# Design review: an antibody Fv against a Capnocytophaga plasmid stabilisation system protein

The antibody covered a mostly helical surface of the Capnocytophaga plasmid stabilisation system protein, where a run of acidic side chains lay beside an arginine and exposed aromatic rings. All structures and binding effects described here were computed, and would need experiments to confirm them.

Target sequence: MKVKWTQEAERNYNDTLDYWDERNGSFSYSDKITKALIDLEKEISIDPYALSYYNKDLNIYRRTILKGKFLVYYKVDKEKNIIEIRHFRSSKQKPLF

Starting Fv: VH: QVQLVQSGAEVKKPGSSVKVSCKASGGTFSDLNISWVRQAPGQGLEYLGWINADEGKVKYNEKFKGRVTITADKSTSTAYMELSSLRSEDTAVYYCARGGDYYDFEGRGLAYWGQGTMVTVSS VL: DVVMTQSPLSLPVTLGQPASISCRSSQSVLYGENRNHLYWFQQRPGQSPRRLIYKASNRVSGVPDRFSGSGSGTDFTLKISRVEAEDVGVYYCMQTLQEPRTFGQGTKLEIK

Predicted complex (target, then binder):
């Protein structure tokens, strides 16, 4: 399945990287986040349901990366063969669910 | 709202030291870096370094390493910059600055600045 | 150190006319695909610097829409579509990609 991002999710992801780069004075942690996210995208593109938590009221799936430090929320459109990443959040934020 | 309030102007003799304070209010002091920037009269901005108050991690501009010490006190939400072995060339306005909180997507870079502290070095 | 070079250093402008300020870095300040670590500041006479543009092209809320930033990598531009009297001051670009963080020399904007 093809993986796409909403503008809001992509902005939040990029701002998260910039935050950690500025805080740490290095790119090592932001690179770690990016690698984990690329691996997650590959996994959900093959099987979007495995290892996910589902909220039927919101019709949205959740996975985590980096031992739960970040949460990735996505919708699955089987008819269009698309996975849309709608939210990217830190575990420091209030989760959607 | 984030505010940065700096200590008052100082007049110093060559060879002495100065310690400028920067008290932060609003926002989360320990989550973000406090940066120090100076500006000599009629000149541009020059970066000195930063501290992360939560981790105690410090980075210095190597031009000033050995003369600049940057510290923070989480209990008072205050950062400090001390410059030693003062020279007349160190006469400048010294600013503290910080970014916004994690949730502030406009918070990257030096979003908030103190009012500046004039340090005059004269014999 | 990454050297930030601004042009022009002095910019006299007639009220209501456009202004353009160039900032060139000695090394790319782009990280990854889209993450330009470039910022623009305005310093009015007697005041602390004020951030106008973050991440090369994003205008800070409350900054007039006559201000815009553009560019990527090594070449960046700050534009003012119609200069007003309150725009008098010195404009600085800053990079944060590499330590030490560095500023351009400043561009002094004046009304003719």
């Amino acid at each position: 399945m093809k993986v796409k991002w909403t503008q809001e999710a992509e902005r939040n992801y990029n701002d998260t990287l910039d935050y950690w780069d500025e805080r740490n004075g290095s790119f090592s942690y932001s690179d770690k986040i990016t690698k984990a996210l690329i691996d997650l995208e590959k996994e959900i593109s093959i099987d979007p349901y495995a290892l996910s938590y589902y909220n039927k009221d919101l019709n949205i799936y959740r996975r985590t990366i980096l031992k739960g430090k970040f949460l990735v929320y996505y919708k699955v459109d089987k008819e269009k063969n698309i996975i849309e990443i709608r939210h990217f959040r830190s575990s420091k934020q209030k989760p959607l669910f | 709202q984030v505010q940065l309030v700096q200590s008052g102007a100082e007049v110093k003799k060559p060879g002495s030291s100065v310690k400028v304070s920067c008290k932060a209010s609003g926002g989360t002091f320990s989550d973000l870096n406090i940066s120090w920037v100076r500006q000599a009269p009629g000149q541009g901005l020059e970066y000195l370094g930063w501290i992360n108050a939560d981790e105690g991690k410090v980075k210095y501009n190597e031009k000033f390493k050995g003369r600049v010490t940057i510290t923070a006190d989480k209990s008072t939400s205050t950062a400090y910059m001390e410059l030693s072995s003062l020279r007349s060339e160190d006469t400048a306005v010294y600013y503290c600055a910080r970014g916004g909180d994690y949730y502030d997507f406009e918070g990257r870079g030096l979003a908030y600045w103190g009012q500046g502290t004039m340090v005059t070095v004269s014999s | 150190d990454v050297v930030m070079t601004q042009s022009p250093l002095s910019l006299p402008v007639t009220l209501g006319q456009p202004a353009s300020i160039s900032c060139r870095s000695s090394q790319s300040v782009l990280y990854g695909e889209n993450r330009n670590h470039l910022y623009w500041f305005q310093q009015r006479p007697g005041q602390s610097p004020r951030r106008l543009i973050y991440k090369a092209s994003n205008r800070v809320s409350g900054v007039p829409d006559r201000f815009s930033g553009s560019g990527s990598g090594t070449d960046f531009t700050l534009k003012i579509s119609r200069v007003e009297a309150e725009d008098v001051g010195v404009y600085y670009c800053m990079q944060t990609l590499q330590e030490p963080r560095t500023f351009g020399q400043g561009t002094k904007l004046e009304i003719k």

Residues are numbered sequentially along each chain, not by an antibody scheme. The acidic surface comprised target D15, D18, D21, E22 and D31. Target Y19 and F27 offered rings to pack against, while target R23 faced heavy-chain CDR-H1 and CDR-H2. Each step was made from, and compared with, the best design so far, called the reference, beginning with the starting Fv.

## 1. Heavy-chain N52R and E55L

Pairing N52R with E55L in CDR-H2 gave a poorer predicted binder. Heavy-chain N52 had only grazed target R23, while heavy-chain E55 had formed a salt bridge with it. The variant could not be placed reliably. Removing an acid and adding a positive charge beside an arginine may have been unfavorable, but the two effects were not separated.

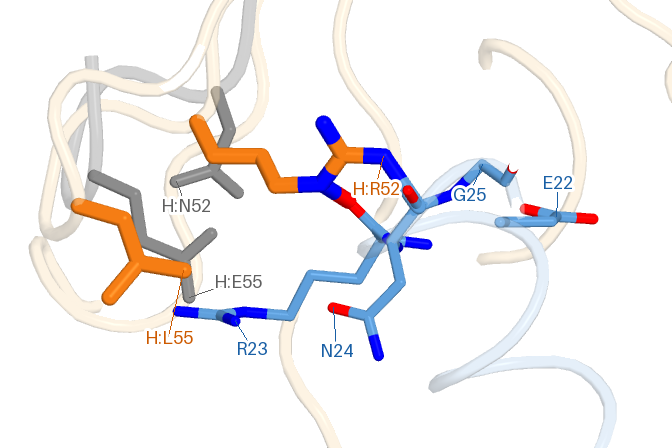
Heavy-chain N52R and E55L near target R23 and N24, with old side chains in gray, new ones in orange and target residues in blue. Each close-up shows one of several predicted models, with close polar atoms joined by dashes; the text counts only contacts that most of the models share.

## 2. Heavy-chain Y102L

The CDR-H3 mutation Y102L left predicted binding about the same, and the reference stood. The tyrosine had hydrogen-bonded to target T16 and lain against target T16, Y19, S90 and Q93. Leucine kept only the packing with target Y19 and S90, suggesting that a smaller hydrophobic side chain was sufficient.

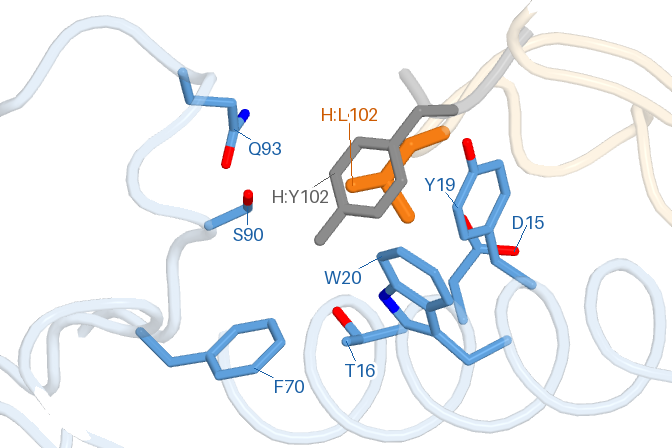
Heavy-chain Y102L among target T16, Y19, S90 and Q93.

## 3. Light-chain Y31N

With Y31N in CDR-L1, the modelled interaction was essentially unchanged. Asparagine still rested against target F27, but hydrogen-bonded to target D21 where tyrosine had reached target D31. Elsewhere, heavy-chain Y103 let go of target K92 and Q93. One neutral hydrogen-bond donor apparently served as well as another, and the mutation was not kept.

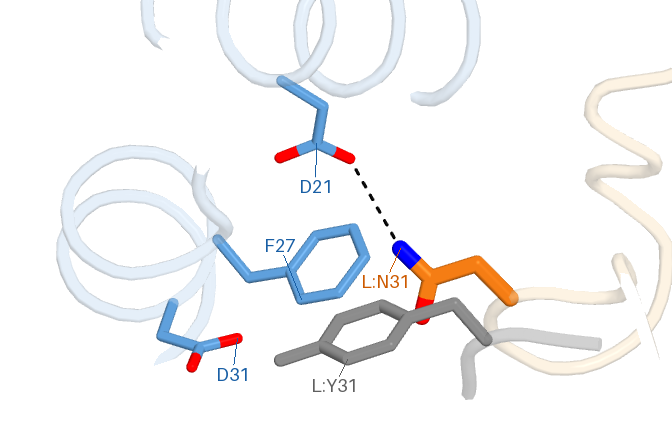
Light-chain Y31N with target D21, F27 and D31.

## 4. Heavy-chain N52I and light-chain K55L

Combining N52I in CDR-H2 with K55L in CDR-L2 weakened the modelled interaction. The asparagine had made little contact, but the lysine had formed salt bridges with target D15 and D18. No dependable pose emerged. Leucine cannot pair with those acids, which offered a plausible cause, although the branched isoleucine could also have contributed.

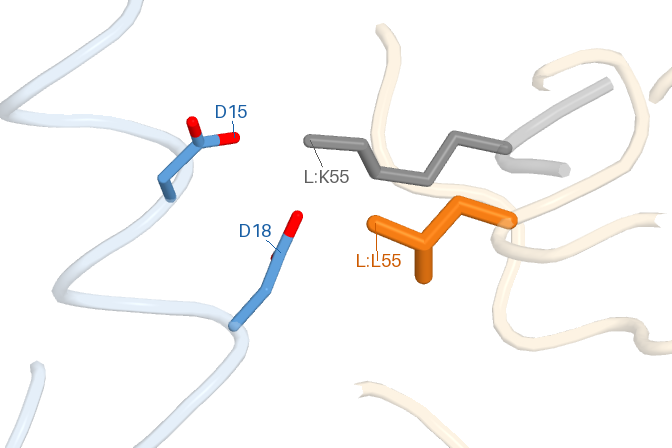
Light-chain K55L beside target D15 and D18.

## 5. Heavy-chain N33H

The CDR-H1 variant N33H was a poorer predicted binder. Asparagine had hydrogen-bonded to the backbone of target E22 and R23 and packed against that arginine. The variant's placement was uncertain. Backbone partners have little freedom to adjust, so the larger histidine ring may have failed to match the amide's geometry.

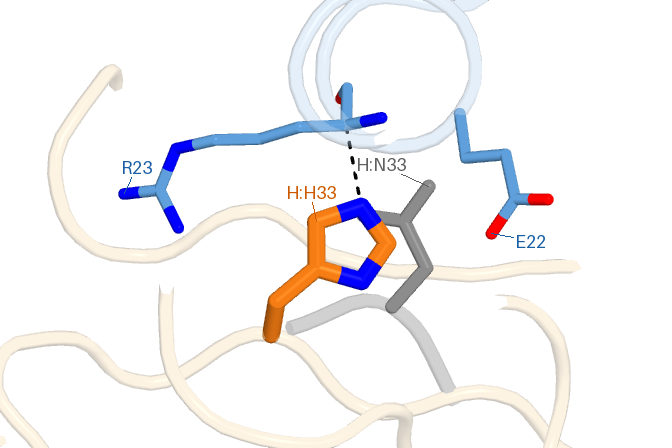
Heavy-chain N33H next to target E22 and R23.

## 6. Heavy-chain D54W

Introducing D54W into CDR-H2 made little difference to predicted binding. The aspartate's salt bridge to target R23 gave way to a glancing contact. Heavy-chain D31 and L32 lost target Y19, and light-chain R101 lost its bond to the target E22 backbone.

In possible compensation, heavy-chain N52 and K59 bonded to the backbone of target R23 and G25 respectively, and heavy-chain Y102 reached target W20. The reference was retained.

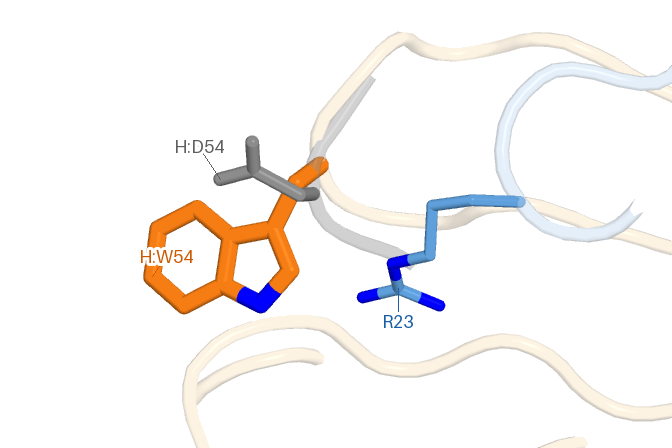
Heavy-chain D54W near target R23, with the old binder laid onto the new pose.

## 7. Heavy-chain G99K and Y102P

Together, G99K and Y102P in CDR-H3 produced a far poorer predicted binder. The glycine had no consistent target contact, whereas the tyrosine had covered the patch around target T16 and Y19. Without a reliable pose, the cause remained open: lysine could have crowded the loop, and proline could have distorted its backbone while removing the aromatic contact.

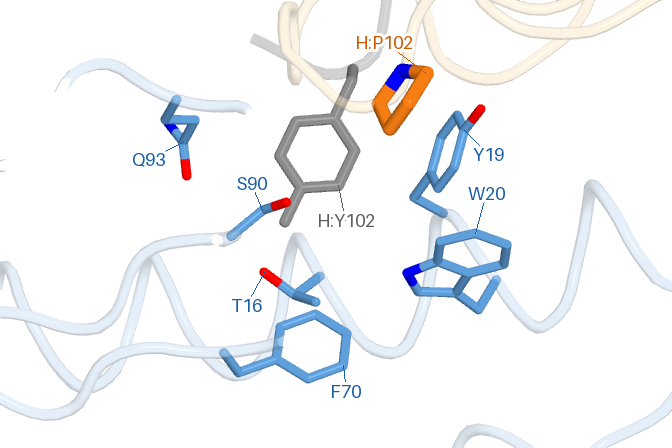
Heavy-chain Y102P with target T16, Y19, S90 and Q93.

## 8. Heavy-chain N33D

With N33D in CDR-H1, the modelled interaction became much weaker. No trustworthy structure showed what replaced the bonds to the backbone of target E22 and R23. Aspartate matches asparagine in size, but lacks its hydrogen-bond donor and would bring negative charge near target E22. Alongside step 5, this suggested that both the shape and the chemistry of the amide mattered.

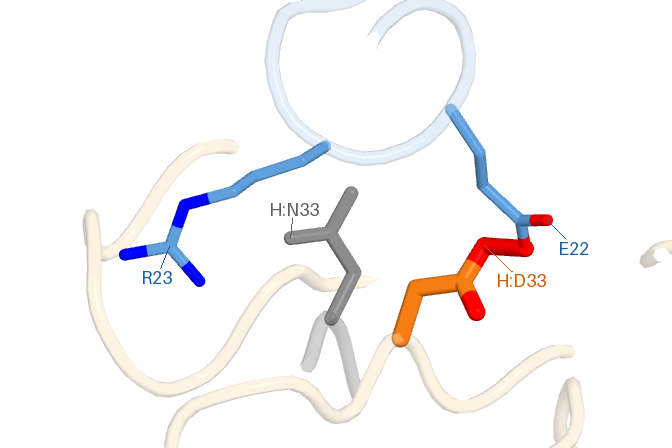
Heavy-chain N33D beside target E22 and R23.

## 9. Light-chain Y31R

The CDR-L1 mutation Y31R yielded a better predicted binder and became the reference. Arginine preserved the packing against target F27 and turned the hydrogen bond with target D31 into a salt bridge. Nearby, light-chain R35 gained contact with target N14 and lost its bond to the target L17 backbone. Arginine probably succeeded by combining a long packing surface with a charge that tyrosine and asparagine lacked.

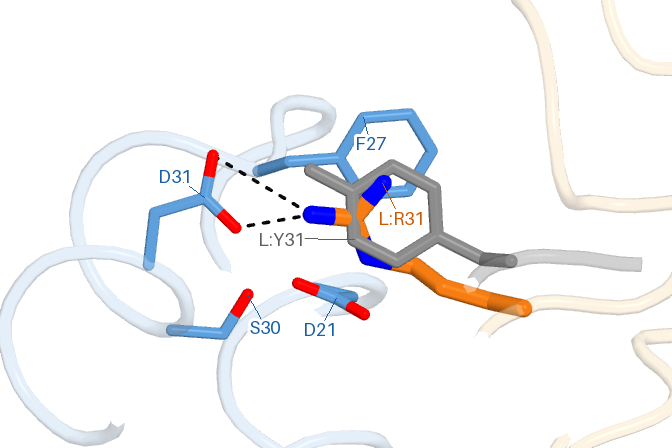
Light-chain Y31R among target D21, F27, S30 and D31.

## 10. Heavy-chain R108A and light-chain R31Y

Making R108A in CDR-H3 along with the CDR-L1 reversion R31Y sharply weakened the modelled interaction. Heavy-chain R108 had formed a salt bridge with target D15 and lain across target D18, Y19 and E22; alanine scarcely reached that surface. The reversion reduced the salt bridge with target D31 to a hydrogen bond, and light-chain Y39 lost its bond to target E22. Undoing step 9 presumably explained part of the decline, so the cost of R108A alone was not established.

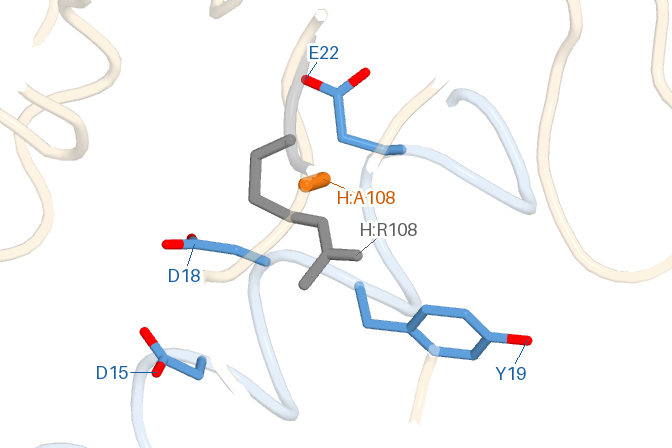
Heavy-chain R108A facing target D15, D18, Y19 and E22.

## 11. Light-chain H37K

After H37K in CDR-L1, the modelled interaction grew stronger. Histidine had simply rested against target D18. Lysine formed salt bridges with target D18 and D21 and packed against the latter. Its flexible, charged side chain seemed well suited to acids about a helical turn apart. The mutation joined light-chain Y31R in the reference.

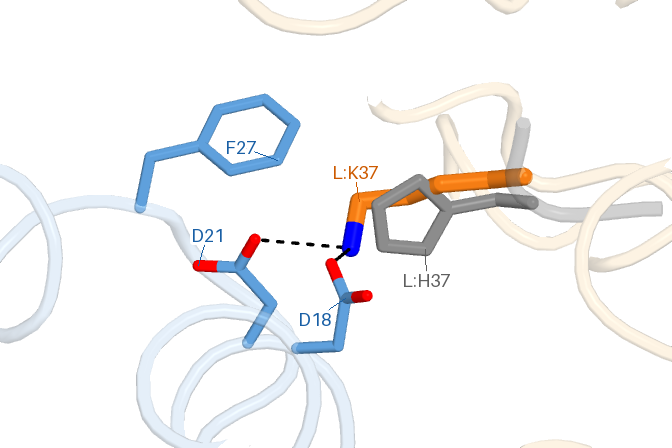
Light-chain H37K with target D18, D21 and F27.

## 12. Heavy-chain G109R

The CDR-H3 mutation G109R made a much poorer predicted binder. Glycine's backbone had hydrogen-bonded to target E22, but arginine found no lasting partner. Heavy-chain L32 also lost its packing with target Y19, heavy-chain Y102 its bond to target T16, and heavy-chain R108 its salt bridge to target D15. Such scattered losses suggested that the added bulk disturbed the overall fit.

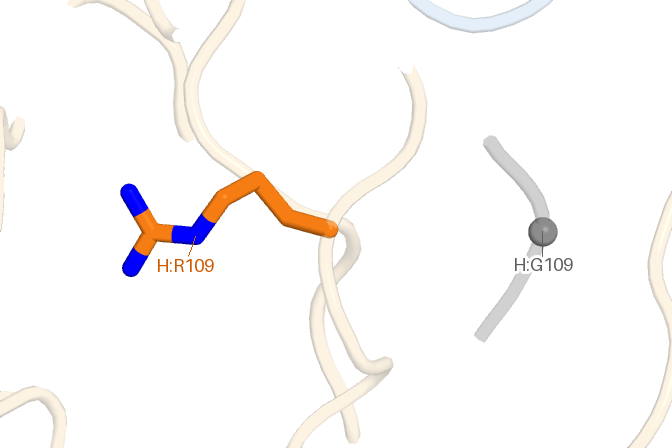
Heavy-chain G109R, with the old binder laid onto the new pose and no target residue near enough to draw.

## 13. Heavy-chain Y102L and light-chain R31H

The variant carrying Y102L in CDR-H3 and R31H in CDR-L1 was a poorer predicted binder. Leucine packed against target T16 and Y19 without the tyrosine's hydrogen bond. Histidine stayed against target F27 but offered target D31 a hydrogen bond in place of a salt bridge. Among other shifts, light-chain K55 lost its salt bridge to target D15, while heavy-chain F105 settled against target N12 and D15. Since Y102L had been neutral in step 2, losing the arginine was the likelier cause.

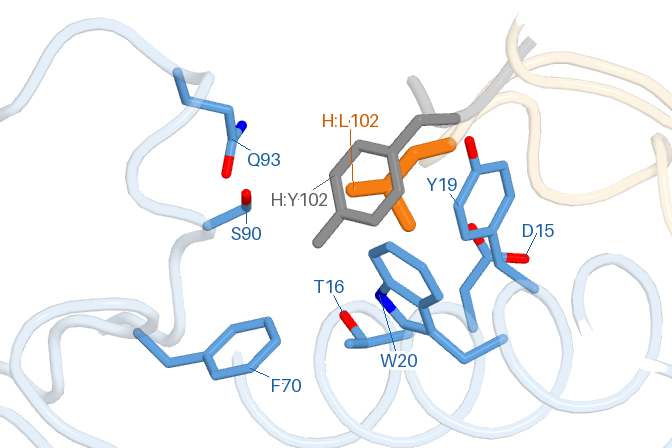
Heavy-chain Y102L near target D15, T16, Y19 and S90.

## 14. Heavy-chain F105P and light-chain R101Y

Combining F105P in CDR-H3 with R101Y in CDR-L3 strengthened the modelled interaction, and both were carried forward. Phenylalanine had brushed target D15, and proline brushed target R11 and D15. Light-chain R101 by then only skimmed target E22, as did its replacement.

Heavy-chain E55 regained a salt bridge to target R23, while heavy-chain R108 lost its own to target D15. These contacts did not explain the gain. Proline may have steadied the loop, but neither mutation could be credited alone.

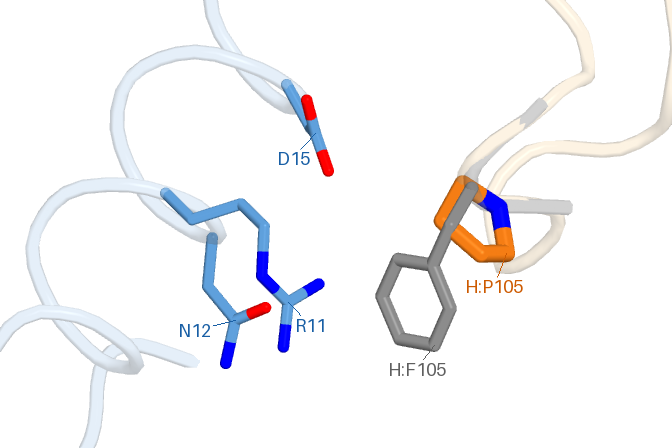
Heavy-chain F105P beside target R11, N12 and D15.

## 15. Heavy-chain L32Y

With L32Y in CDR-H1, predicted binding held roughly level, and the reference stayed. Leucine had packed against target Y19, whereas tyrosine made no persistent contact. A backbone hydrogen bond to target R23 passed from heavy-chain D31 to heavy-chain S30, and the heavy-chain E55 salt bridge disappeared. Neither that bridge nor the leucine's packing appeared essential here.

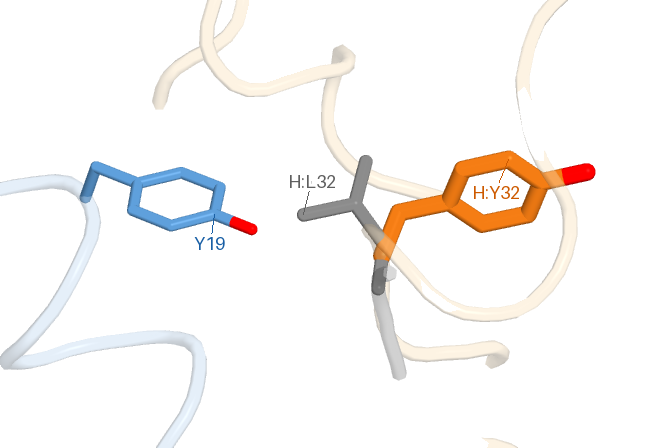
Heavy-chain L32Y with target Y19.

## 16. Heavy-chain G109R

Repeated on the newer reference, G109R left the modelled interaction far weaker. This time the CDR-H3 arginine kept the backbone bond to target E22 and added packing and hydrogen bonding there, while heavy-chain R108 recovered target D15. However, heavy-chain D31, L32 and Y102 lost contacts with target R23, Y19 and T16 respectively. The large penalty in both settings pointed to a need for glycine's small size or backbone freedom.

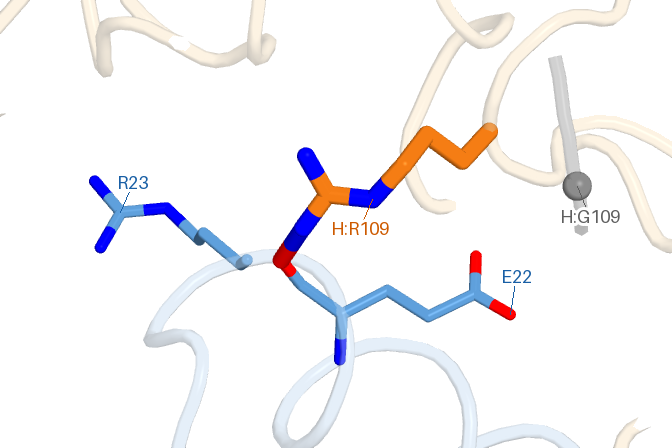
Heavy-chain G109R next to target E22 and R23.

## 17. Heavy-chain N52R

On its own, N52R in CDR-H2 gave a comparable predicted binder and was not adopted. Unlike the barely engaged asparagine, arginine packed against target R23 and bonded to its backbone. It also brought like charges together, while heavy-chain W50 and K57 lost target N24 and heavy-chain E55 lost its salt bridge. Gains and losses seemed to cancel. This hinted that E55L, or the combination, had caused the decline in step 1, though the reference had since changed.

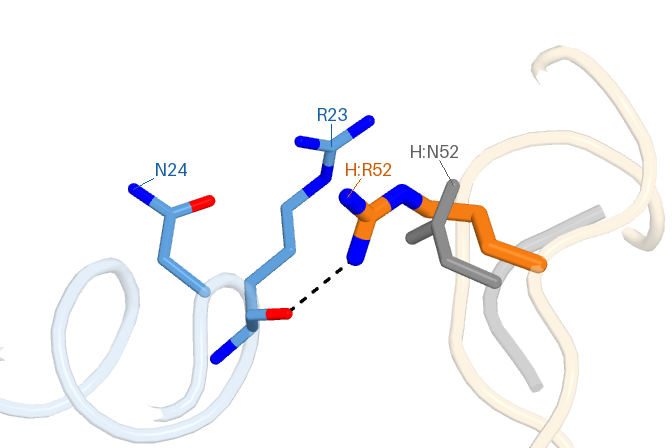
Heavy-chain N52R near target R23 and N24.

## 18. Heavy-chain Y102L

Applying Y102L to the updated reference left the modelled interaction about as strong, and it was not retained. The CDR-H3 leucine packed against target T16 and Y19 but gave up the hydrogen bond and the contacts with target S90 and Q93. Packing with target Y19 persisted in every leucine variant, suggesting that it was this position's main job.

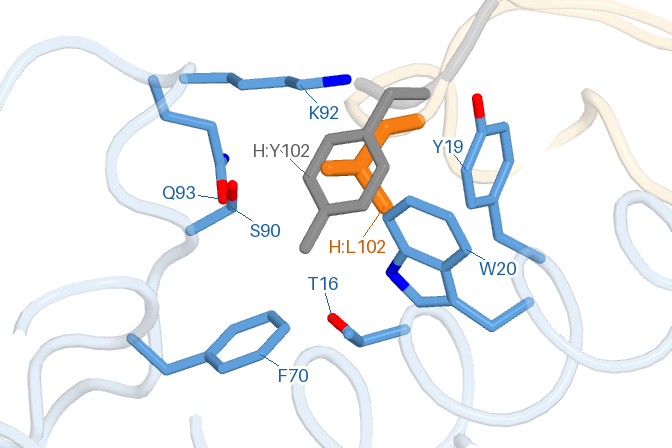
Heavy-chain Y102L among target T16, Y19, W20 and Q93.

## The resulting design and the target's preferences

The best design was the reference from step 14, carrying heavy-chain F105P and light-chain Y31R, H37K and R101Y. It was a far better predicted binder than the starting Fv, with a confidently modelled interface.

Final Fv: VH: QVQLVQSGAEVKKPGSSVKVSCKASGGTFSDLNISWVRQAPGQGLEYLGWINADEGKVKYNEKFKGRVTITADKSTSTAYMELSSLRSEDTAVYYCARGGDYYDPEGRGLAYWGQGTMVTVSS VL: DVVMTQSPLSLPVTLGQPASISCRSSQSVLRGENRNKLYWFQQRPGQSPRRLIYKASNRVSGVPDRFSGSGSGTDFTLKISRVEAEDVGVYYCMQTLQEPYTFGQGTKLEIK

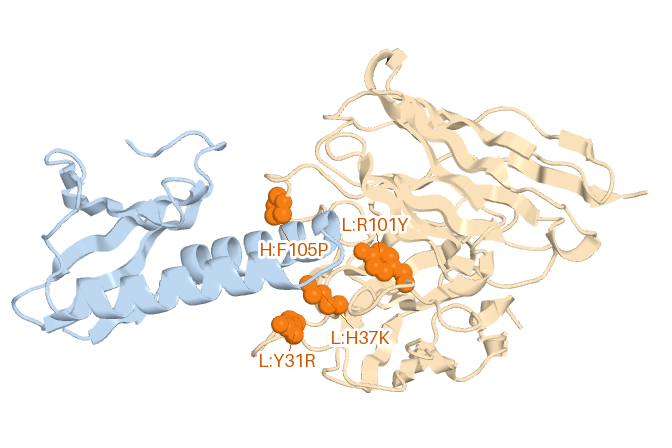
The whole final complex, with the target in pale blue, the binder in pale orange and side chains that differ from the start as orange spheres.

The predictions favored long, positive side chains aimed at the target's acids. Light-chain R31 paired with target D31 while covering target F27, and light-chain K37 spanned target D18 and D21; each was supported by a single mutation. Light-chain R35 and K55 and heavy-chain R108 completed the charged network, with the last finally pairing with target E22, although none was tested alone. Around target R23, the design kept acids at heavy-chain 54 and 55, though either salt bridge could be lost without a clear predicted cost.

The predictions also favored asparagine at heavy-chain 33 to bond to the target backbone, glycine at heavy-chain 109, and tyrosine or leucine at heavy-chain 102 against target Y19. Heavy-chain P105 and light-chain Y101 were supported only as a pair. The models argued against histidine or aspartate at heavy-chain 33, against combining heavy-chain G99K with Y102P, and against combinations that stripped positive residues from the acidic face. They also disfavored arginine at heavy-chain 109: even beside an acid, added positive charge appeared to help only where the side chain fitted.